The target was a DUF982 domain-containing protein from Ensifer.

Target sequence: MAEDRWEREERYGRDLEKAKQPAPWNESVVISLPNADHEVLVGSASEAVAVLRNTWSGSRSGPAYQAALTTCLEAMNGHLPGYMARLAFEEAAREAGVLR

Starting nanobody, numbered sequentially along the chain: QVQLQESGGGLVQPGGSLRLSCAASGRLSSTYLGSWFRQAPGKEREFVAVAYPAGVGTFYADSVQGRFTVSRDDAKNTVYLQMNSLKPEDTAVYYCAIFDLNEDGTVDTYWGQGTQVTVSA

The two are predicted to dock like this:
Amino acid sequence: MAEDRWEREERYGRDLEKAKQPAPWNESVVISLPNADHEVLVGSASEAVAVLRNTWSGSRSGPAYQAALTTCLEAMNGHLPGYMARLAFEEAAREAGVLR
Amino acid sequence: QVQLQESGGGLVQPGGSLRLSCAASGRLSSTYLGSWFRQAPGKEREFVAVAYPAGVGTFYADSVQGRFTVSRDDAKNTVYLQMNSLKPEDTAVYYCAIFDLNEDGTVDTYWGQGTQVTVSA
């Protein structure tokens, strides 16, 4: 399938817009953040992004954090499977010591 | 900006092996995701494999688990896909994709032009 580059990039952009979604998970990740009175259930890539950006207590410069944020964002864009976003977020939570 | 060049595709018999390379022209952060996708005629592009940054790991689509190995050589800005035990259903155009997180929390996405892999008797 030999398309020129701009045609491929244009078709790709349409696929991204079509696929923008919360990327829900079949099983939530449960975390315990230091500033919360209760456990937080994270059930989708979009919820994970919100946690990583807004309430995250762990390091934001490490590879597990950044891989989780990237994977979750790309799951919302339809590039990566939602279950990979869950795994990446779980690993970031484990490294930060907040995974339950 | 970063540009990607895939190489290593070709025609191979079932059971054979190929190694794809994806060389990046620019510098990537230490936390980029290096990945491979494929698209067979008449099908949607599908995920194949992703190499996370060092110490995080790799992940594979079920259809290639145990047969394909993704890796990266950060000194050469290159992502690889070692494909063993190839089957006719692996026939596709293979695309390298790199997802690189910016400081502002957005992702820069780079795609290669693709390299054809054909598995036929």
């Amino acid at each position: 399938m030999a398309e020129d580059r701009w045609e491929r990039e244009e078709r790709y952009g349409r696929d991204l817009e079509k696929a923008k979604q919360p990327a829900p998970w079949n099983e939530s990740v449960v975390i315990s953040l230091p500033n919360a009175d209760h456990e937080v259930l994270v059930g989708s890539a979009s919820e994970a992004v919100a946690v990583l950006r807004n309430t995250w207590s762990g390091s934001r410069s490490g590879p597990a954090y950044q891989a989780a944020l990237t994977t979750c964002l790309e799951a919302m864009n339809g590039h990566l499977p939602g279950y990979m976003a869950r795994l990446a977020f779980e690993e970031a939570a484990r490294e930060a010591g907040v995974l339950r | 900006q970063v540009q990607l060049q895939e190489s290593g595709g070709g025609l191979v018999q079932p059971g054979g092996s190929l190694r794809l390379s994806c060389a990046a022209s620019g510098r990537l952060s230490s936390t980029y995701l290096g990945s491979w996708f494929r698209q067979a005629p008449g099908k949607e592009r599908e995920f194949v494999a992703v190499a996370y940054p060092a110490g995080v790991g790799t992940f594979y689509a079920d259809s290639v688990q145990g047969r394909f190995t993704v890796s990266r050589d950060d000194a050469k800005n290159t992502v690889y896909l070692q494909m063993n035990s190839l089957k006719p259903e692996d026939t596709a155009v293979y695309y390298c994709a790199i997802f690189d997180l910016n400081e502002d929390g957005t992702v820069d996405t780079y795609w290669g032009q693709g390299t054809q892999v054909t598995v036929s008797a």

All structures and outcomes described here were computed, and none was confirmed by experiment.

The first mutant of the nanobody binder was L33I+F59L+T109V. In the parent, L33 (CDR1) rested on target A67, T70 and T71, F59 (CDR2) covered target M84 and L87, and T109 (CDR3) grazed target E74 and H79. Predicted binding was much weaker. L59 added target Y83 and V109 met E74, but I33 lost T71, and binder framework residues F37 and F47 lost target H79, L80 and P81. These losses probably outweighed the gains, although no single mutation could be blamed.

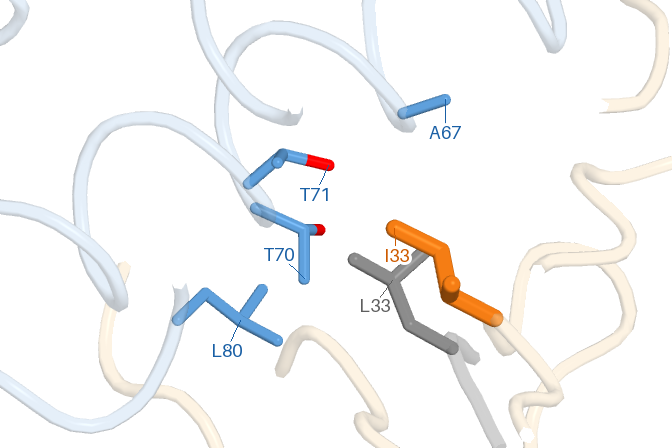
L33I beside target A67, T70, T71 and L80, with the old side chain gray, the new one orange and target residues blue. Here and below, any dashes link polar atoms that lie close in one sampled model; the description keeps to bonds found in a majority of the models.

T31N+L101F+G105N altered CDR1 and CDR3. Binder T31 had contacted target P63 and hydrogen-bonded to Q66, L101 had lain against target Q66 and L69, and the G105 backbone had bonded to target R53. The mutant underperformed badly in silico. It could not be placed reliably on the target, so contacts offered no explanation.

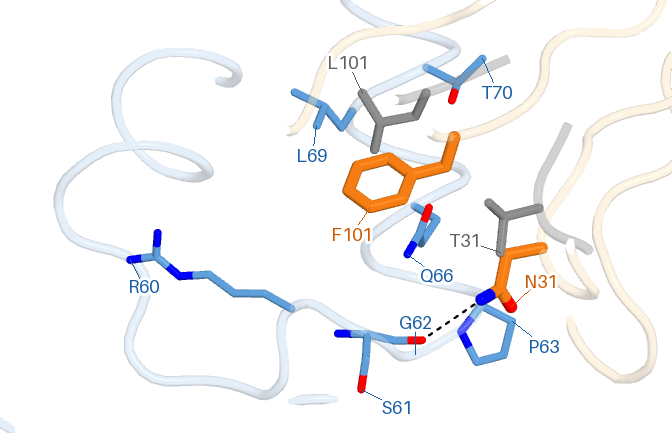
L101F and T31N near target P63, Q66, L69 and T70.

In P53L+A54V+F99Q, the replaced CDR2 proline had touched target P63, A54 had lacked a steady partner, and F99 (CDR3) had sat against target E74, H79 and L80. Predicted binding fell sharply, and no dependable pose emerged. Exchanging an aromatic ring for a polar amide may have been costly, as may removing a proline that constrained the loop.

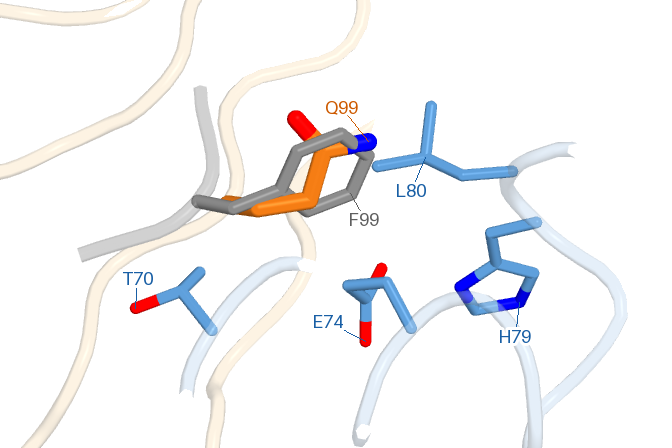
F99Q with target T70, E74, H79 and L80.

T31W+V107N+T109L replaced the binder's hydrogen-bonding T31, its peripheral T109, and V107 (CDR3), which had nestled against target T70, L73 and E74. This combination fell far short of the parent in silico. Its placement was uncertain, though tryptophan cannot reproduce the threonine hydroxyl and asparagine seemed a poor partner for target L73.

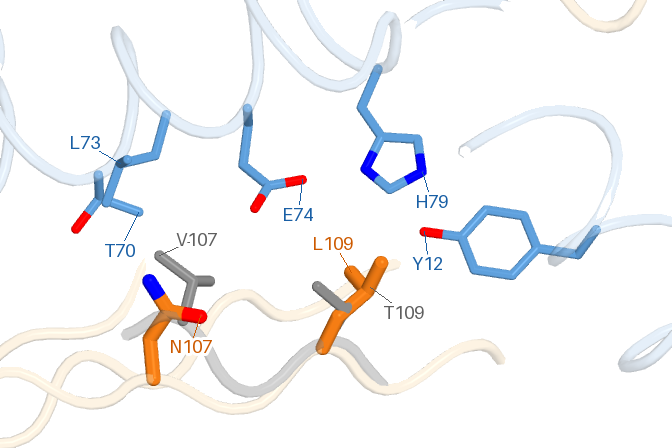
V107N and T109L laid onto the parent's pose, near target T70, L73, E74 and H79.

F99L+G105A+V107L changed only CDR3, where the parent's residues had met target H79 and L80, R53, and L73, respectively, among other neighbors. Binding was predicted to be far weaker. With no trustworthy pose the cause stayed unresolved, but keeping the side chains nonpolar was evidently not enough.

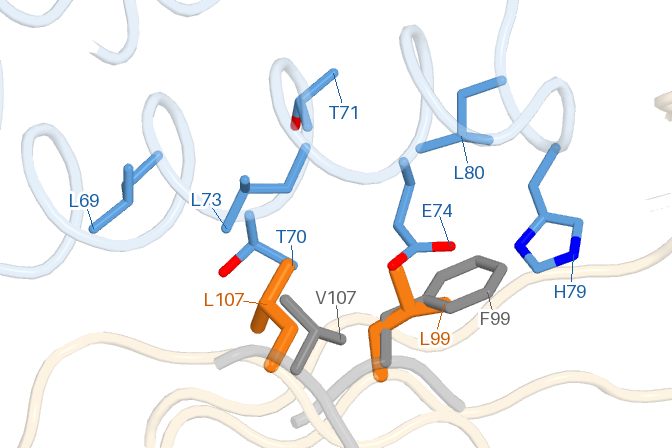
V107L and F99L laid onto the parent's pose, near target T70, L73, E74, H79 and L80.

L101S alone removed the CDR3 leucine that lay on target Q66 and L69. The mutant underperformed in silico. Serine hydrogen-bonded to Q66, but the L69 contact disappeared, as did the bond from binder T31 to Q66. In effect, one hydrogen bond seemed to have been traded for another at the cost of nonpolar packing.

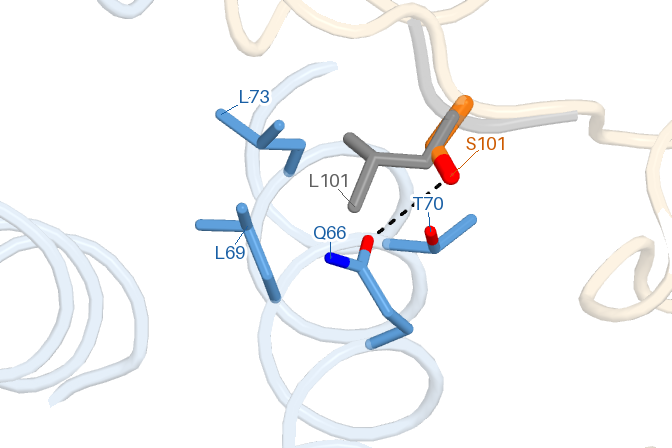
L101S with target Q66, L69, T70 and L73.

F99Y added a hydroxyl to the CDR3 ring that contacted target E74, H79 and L80. Predicted binding was much weaker. Tyrosine kept those neighbors and even bonded to the H79 backbone, so the contacts did not explain the drop. The site may have accommodated the extra polar atom poorly.

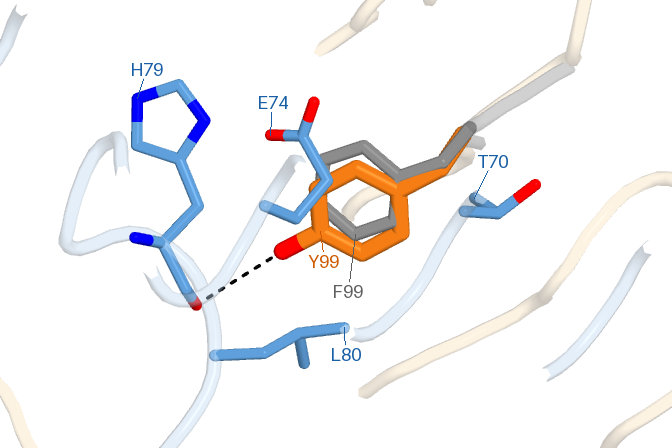
F99Y beside target T70, E74, H79 and L80.

Y52L+A54P+G105L spanned CDR2 and CDR3. Binder Y52 had rested on target A67 and hydrogen-bonded to T71, A54 had made no lasting contact, and G105 had offered only its backbone to target R53. The mutant outperformed the starting design in silico and became the parent. L105 kept the R53 bond and added packing on target L69, while binder P53 gained target A67. L52 merely brushed T71, and P54 stayed off the target. The added nonpolar contact plausibly helped, but credit could not be divided among the mutations.

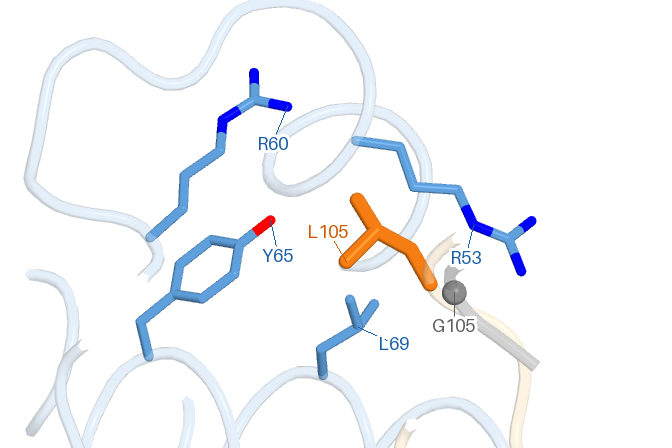
G105L with target R53, R60, Y65 and L69.

D100T changed a CDR3 residue with no steady partner on the target. Predicted binding was essentially unchanged, and the parent was kept. Threonine also stayed clear of the target, suggesting that the charge here mattered little.

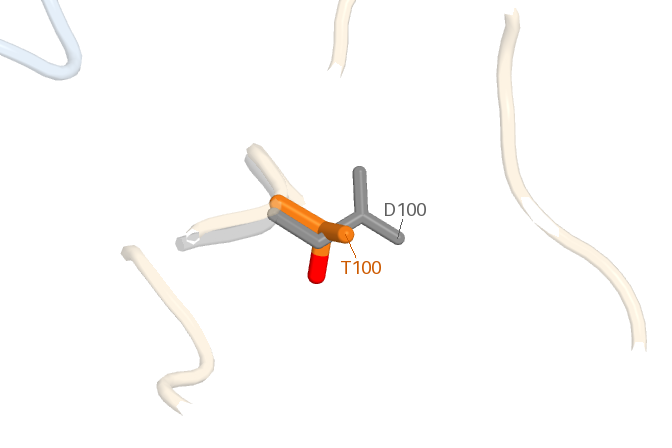
D100T, with no target residue close enough to be drawn.

L101S was then made in the new parent, where the leucine still lay on target Q66 and L69. It underperformed in silico. As before, serine bonded to Q66 while the L69 contact and the hydrogen bond from binder T31 were lost. Binder L105 on L69 apparently could not compensate.

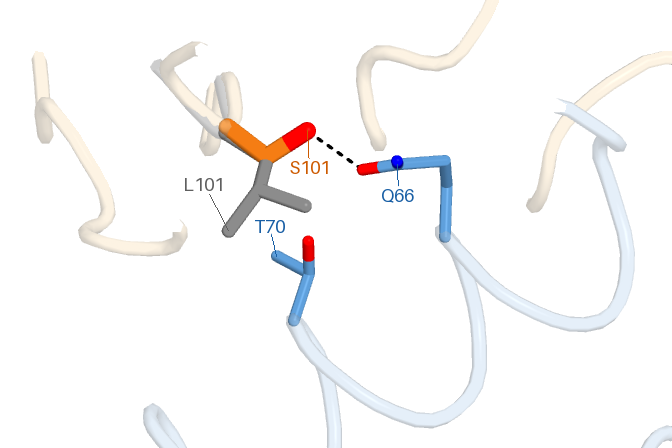
L101S near target Q66 and T70, with the parent laid onto the new pose.

F99Y was likewise repeated, at the ring adjoining target E74, H79 and L80. The result was a large loss of predicted binding. Tyrosine retained these neighbors but made no bond to H79, the binder shifted, and its framework residue W111 lost H79. This again suggested little tolerance for a hydroxyl.

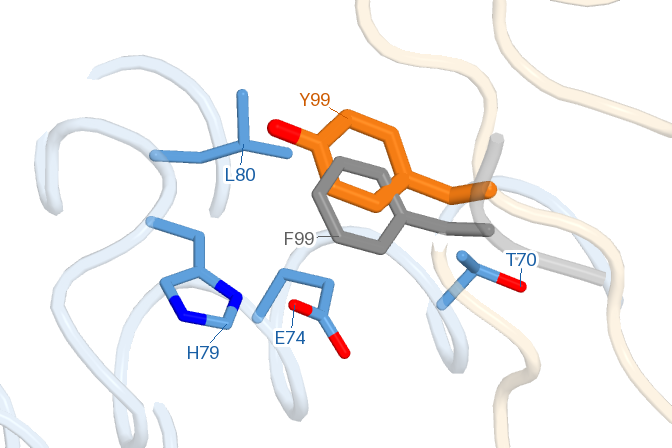
F99Y among target T70, E74, H79 and L80.

L101V put a shorter nonpolar side chain in place of the leucine spanning target Q66 and L69. Predicted binding weakened. Valine touched Q66 but not L69, and binder W111 lost target H79. Since serine had also missed L69, reach appeared to matter as well as hydrophobicity.

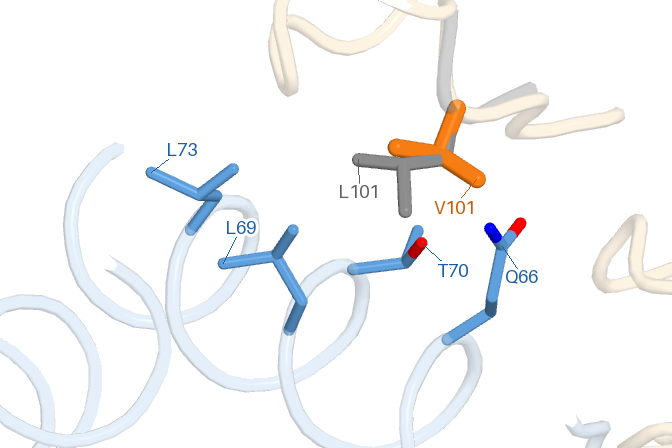
L101V with target Q66, L69, T70 and L73.

L105M exchanged the CDR3 leucine that touched target L69 and bonded through its backbone to R53. The mutant performed on a par with the parent in silico and was not carried forward. Methionine preserved both interactions, although binder W111 lost target H79. A flexible nonpolar chain of similar size seemed to serve equally well.

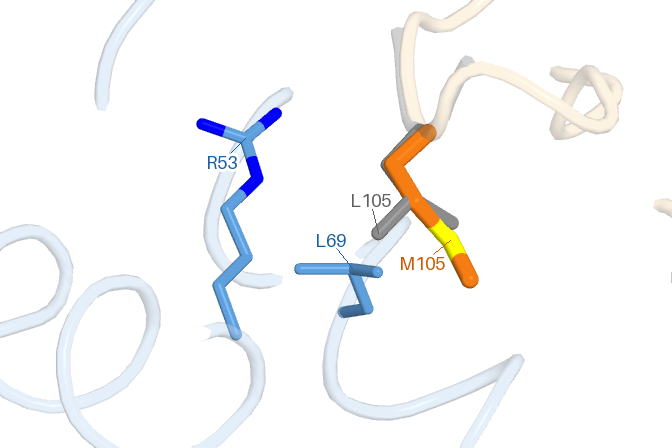
L105M beside target R53 and L69, with the parent laid onto the new pose.

V56L lengthened a CDR2 side chain that had rested on target P63. Predicted binding was stronger, and this mutant became the parent. Leucine reached target A64 as well as P63. Covering more of this nonpolar helix surface probably outweighed the loss of a backbone hydrogen bond from binder Y60 to target Y83.

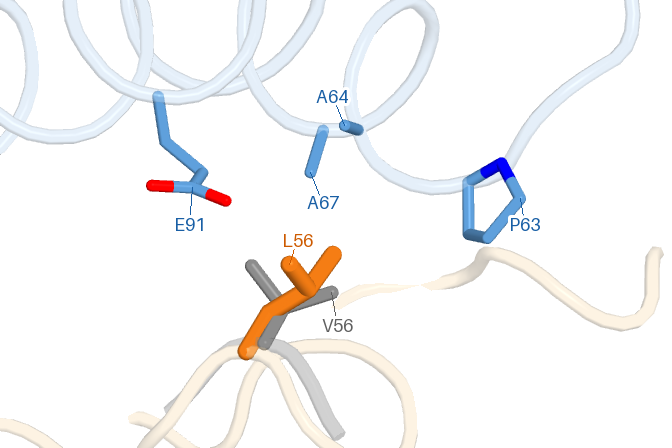
V56L near target P63, A64, A67 and E91, with the previous parent laid onto the new pose.

F99W+L101V+T106N modified CDR3, where F99 had met target E74, H79 and L80, L101 had spanned Q66 and L69, and T106 had skimmed R53 and L73. The mutant underperformed by a wide margin in silico. W99 gained T70 but lost H79, V101 missed L69, and N106 only grazed R53. Binder L33, P53 and V107 also lost contacts. L101V was unfavorable alone, and the larger ring may have unsettled the surrounding packing.

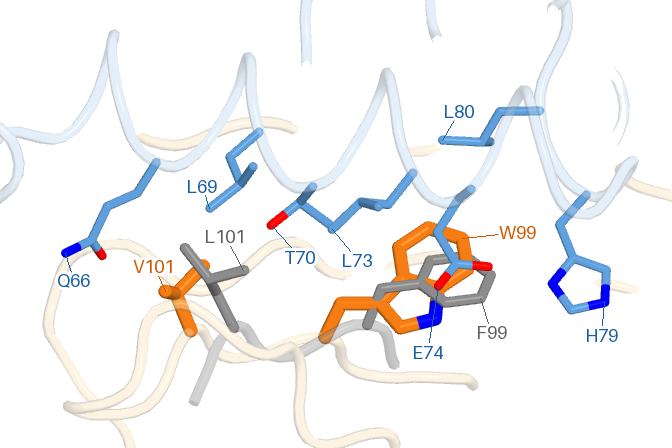
F99W and L101V with target Q66, L69, T70, E74, H79 and L80.

In F59W+L101V+L105Y, the original binder residues had covered target M84 and L87, Q66 and L69, and R53 and L69, respectively. Predicted binding dropped steeply. V101 again fell short of L69, yet W59 added target A88, Y105 kept its predecessor's contacts, and binder Y60 regained its bond to target Y83. The contacts thus explained only part of the decline, and the bulkier rings were not tested separately.

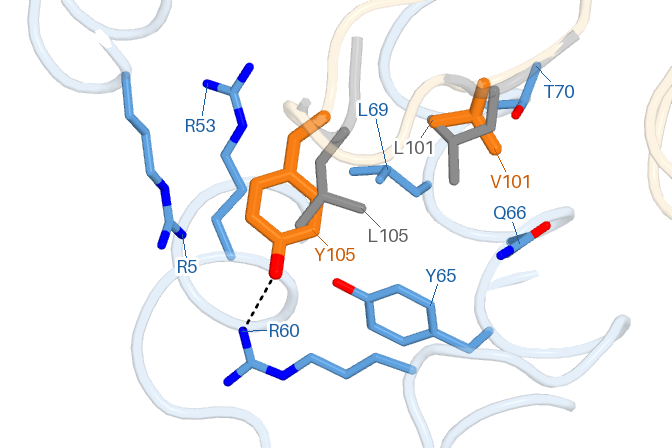
L105Y and L101V near target R53, Y65, Q66 and L69, with the parent laid onto the new pose.

D104S removed a charge from a CDR3 position without persistent target contact. The mutant matched the parent in silico and was not adopted. Serine found no partner either, consistent with a side chain outside the interface.

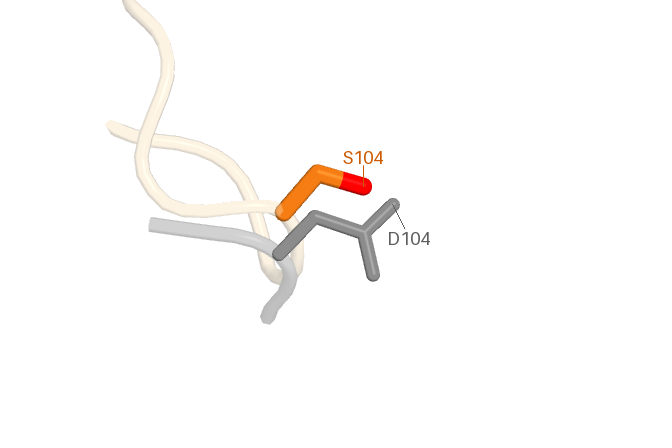
D104S, with no target residue near enough to be shown.

L33N+L56I+F99A involved all three CDRs. Binder L33 had lain on target A67, T70 and T71, L56 on P63 and A64, and F99 on E74, H79 and L80. Predicted binding was far weaker. The pose moved, leaving N33 with a hydrogen bond to T71, I56 with glancing contacts to A67 and E91, and A99 with only E74. Binder T109 gained E74 and H79, including a hydrogen bond to E74, but this apparently could not replace so much nonpolar packing.

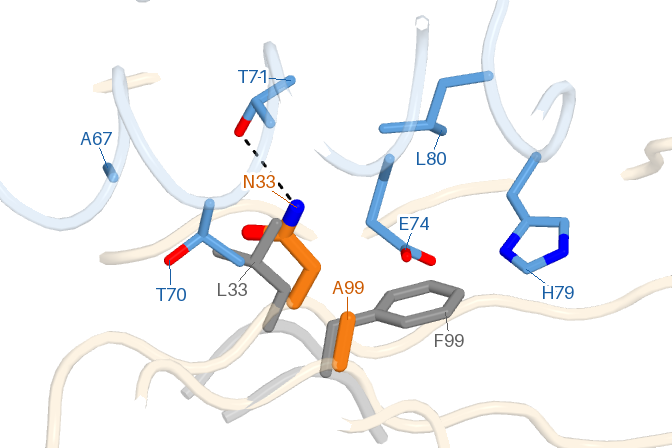
L33N and F99A with target A67, T70, T71, E74, H79 and L80.

The best design overall was Y52L+A54P+V56L+G105L. It far outperformed the starting nanobody in silico, and its interface was modelled with confidence.

Final sequence: QVQLQESGGGLVQPGGSLRLSCAASGRLSSTYLGSWFRQAPGKEREFVAVALPPGLGTFYADSVQGRFTVSRDDAKNTVYLQMNSLKPEDTAVYYCAIFDLNEDLTVDTYWGQGTQVTVSA

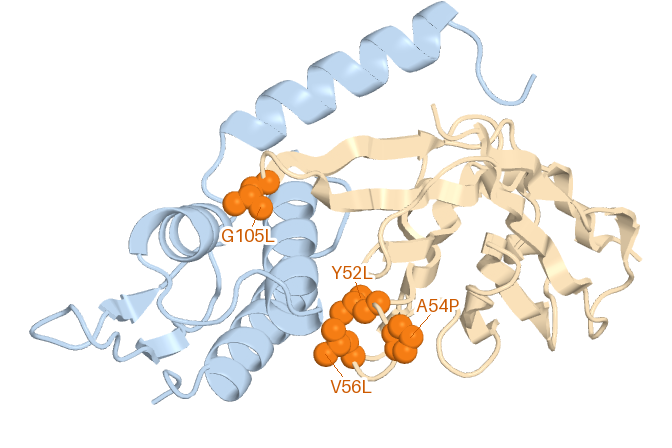
The final complex, with the target pale blue, the binder pale orange and side chains that differ from the start as orange spheres.

The predictions favored close nonpolar coverage of the target helix from P63 to E74. Binder L56 and P53 covered its beginning, L52 and L33 met A67, V107 lay on T70, L73 and E74, and T31 hydrogen-bonded to Q66. Target L69 was best served by leucine at binder position 101, joined by leucine or methionine at 105, whose backbone bonded to target R53. The target's H79–P81 loop favored phenylalanine at binder position 99, supported by framework F37, F47 and W111, while binder V50 and F59 covered the patch around target M84 and L87. Binder positions 100 and 104 tolerated loss of their charge.

The predictions argued against shortening the side chain at 101 or adding a hydroxyl at 99, and every other replacement of F99 also fared badly, though only in combination. New hydrogen bonds did not rescue mutants that gave up packing, whereas leucine at 56, which extended nonpolar contact onto target A64, improved predicted binding on its own.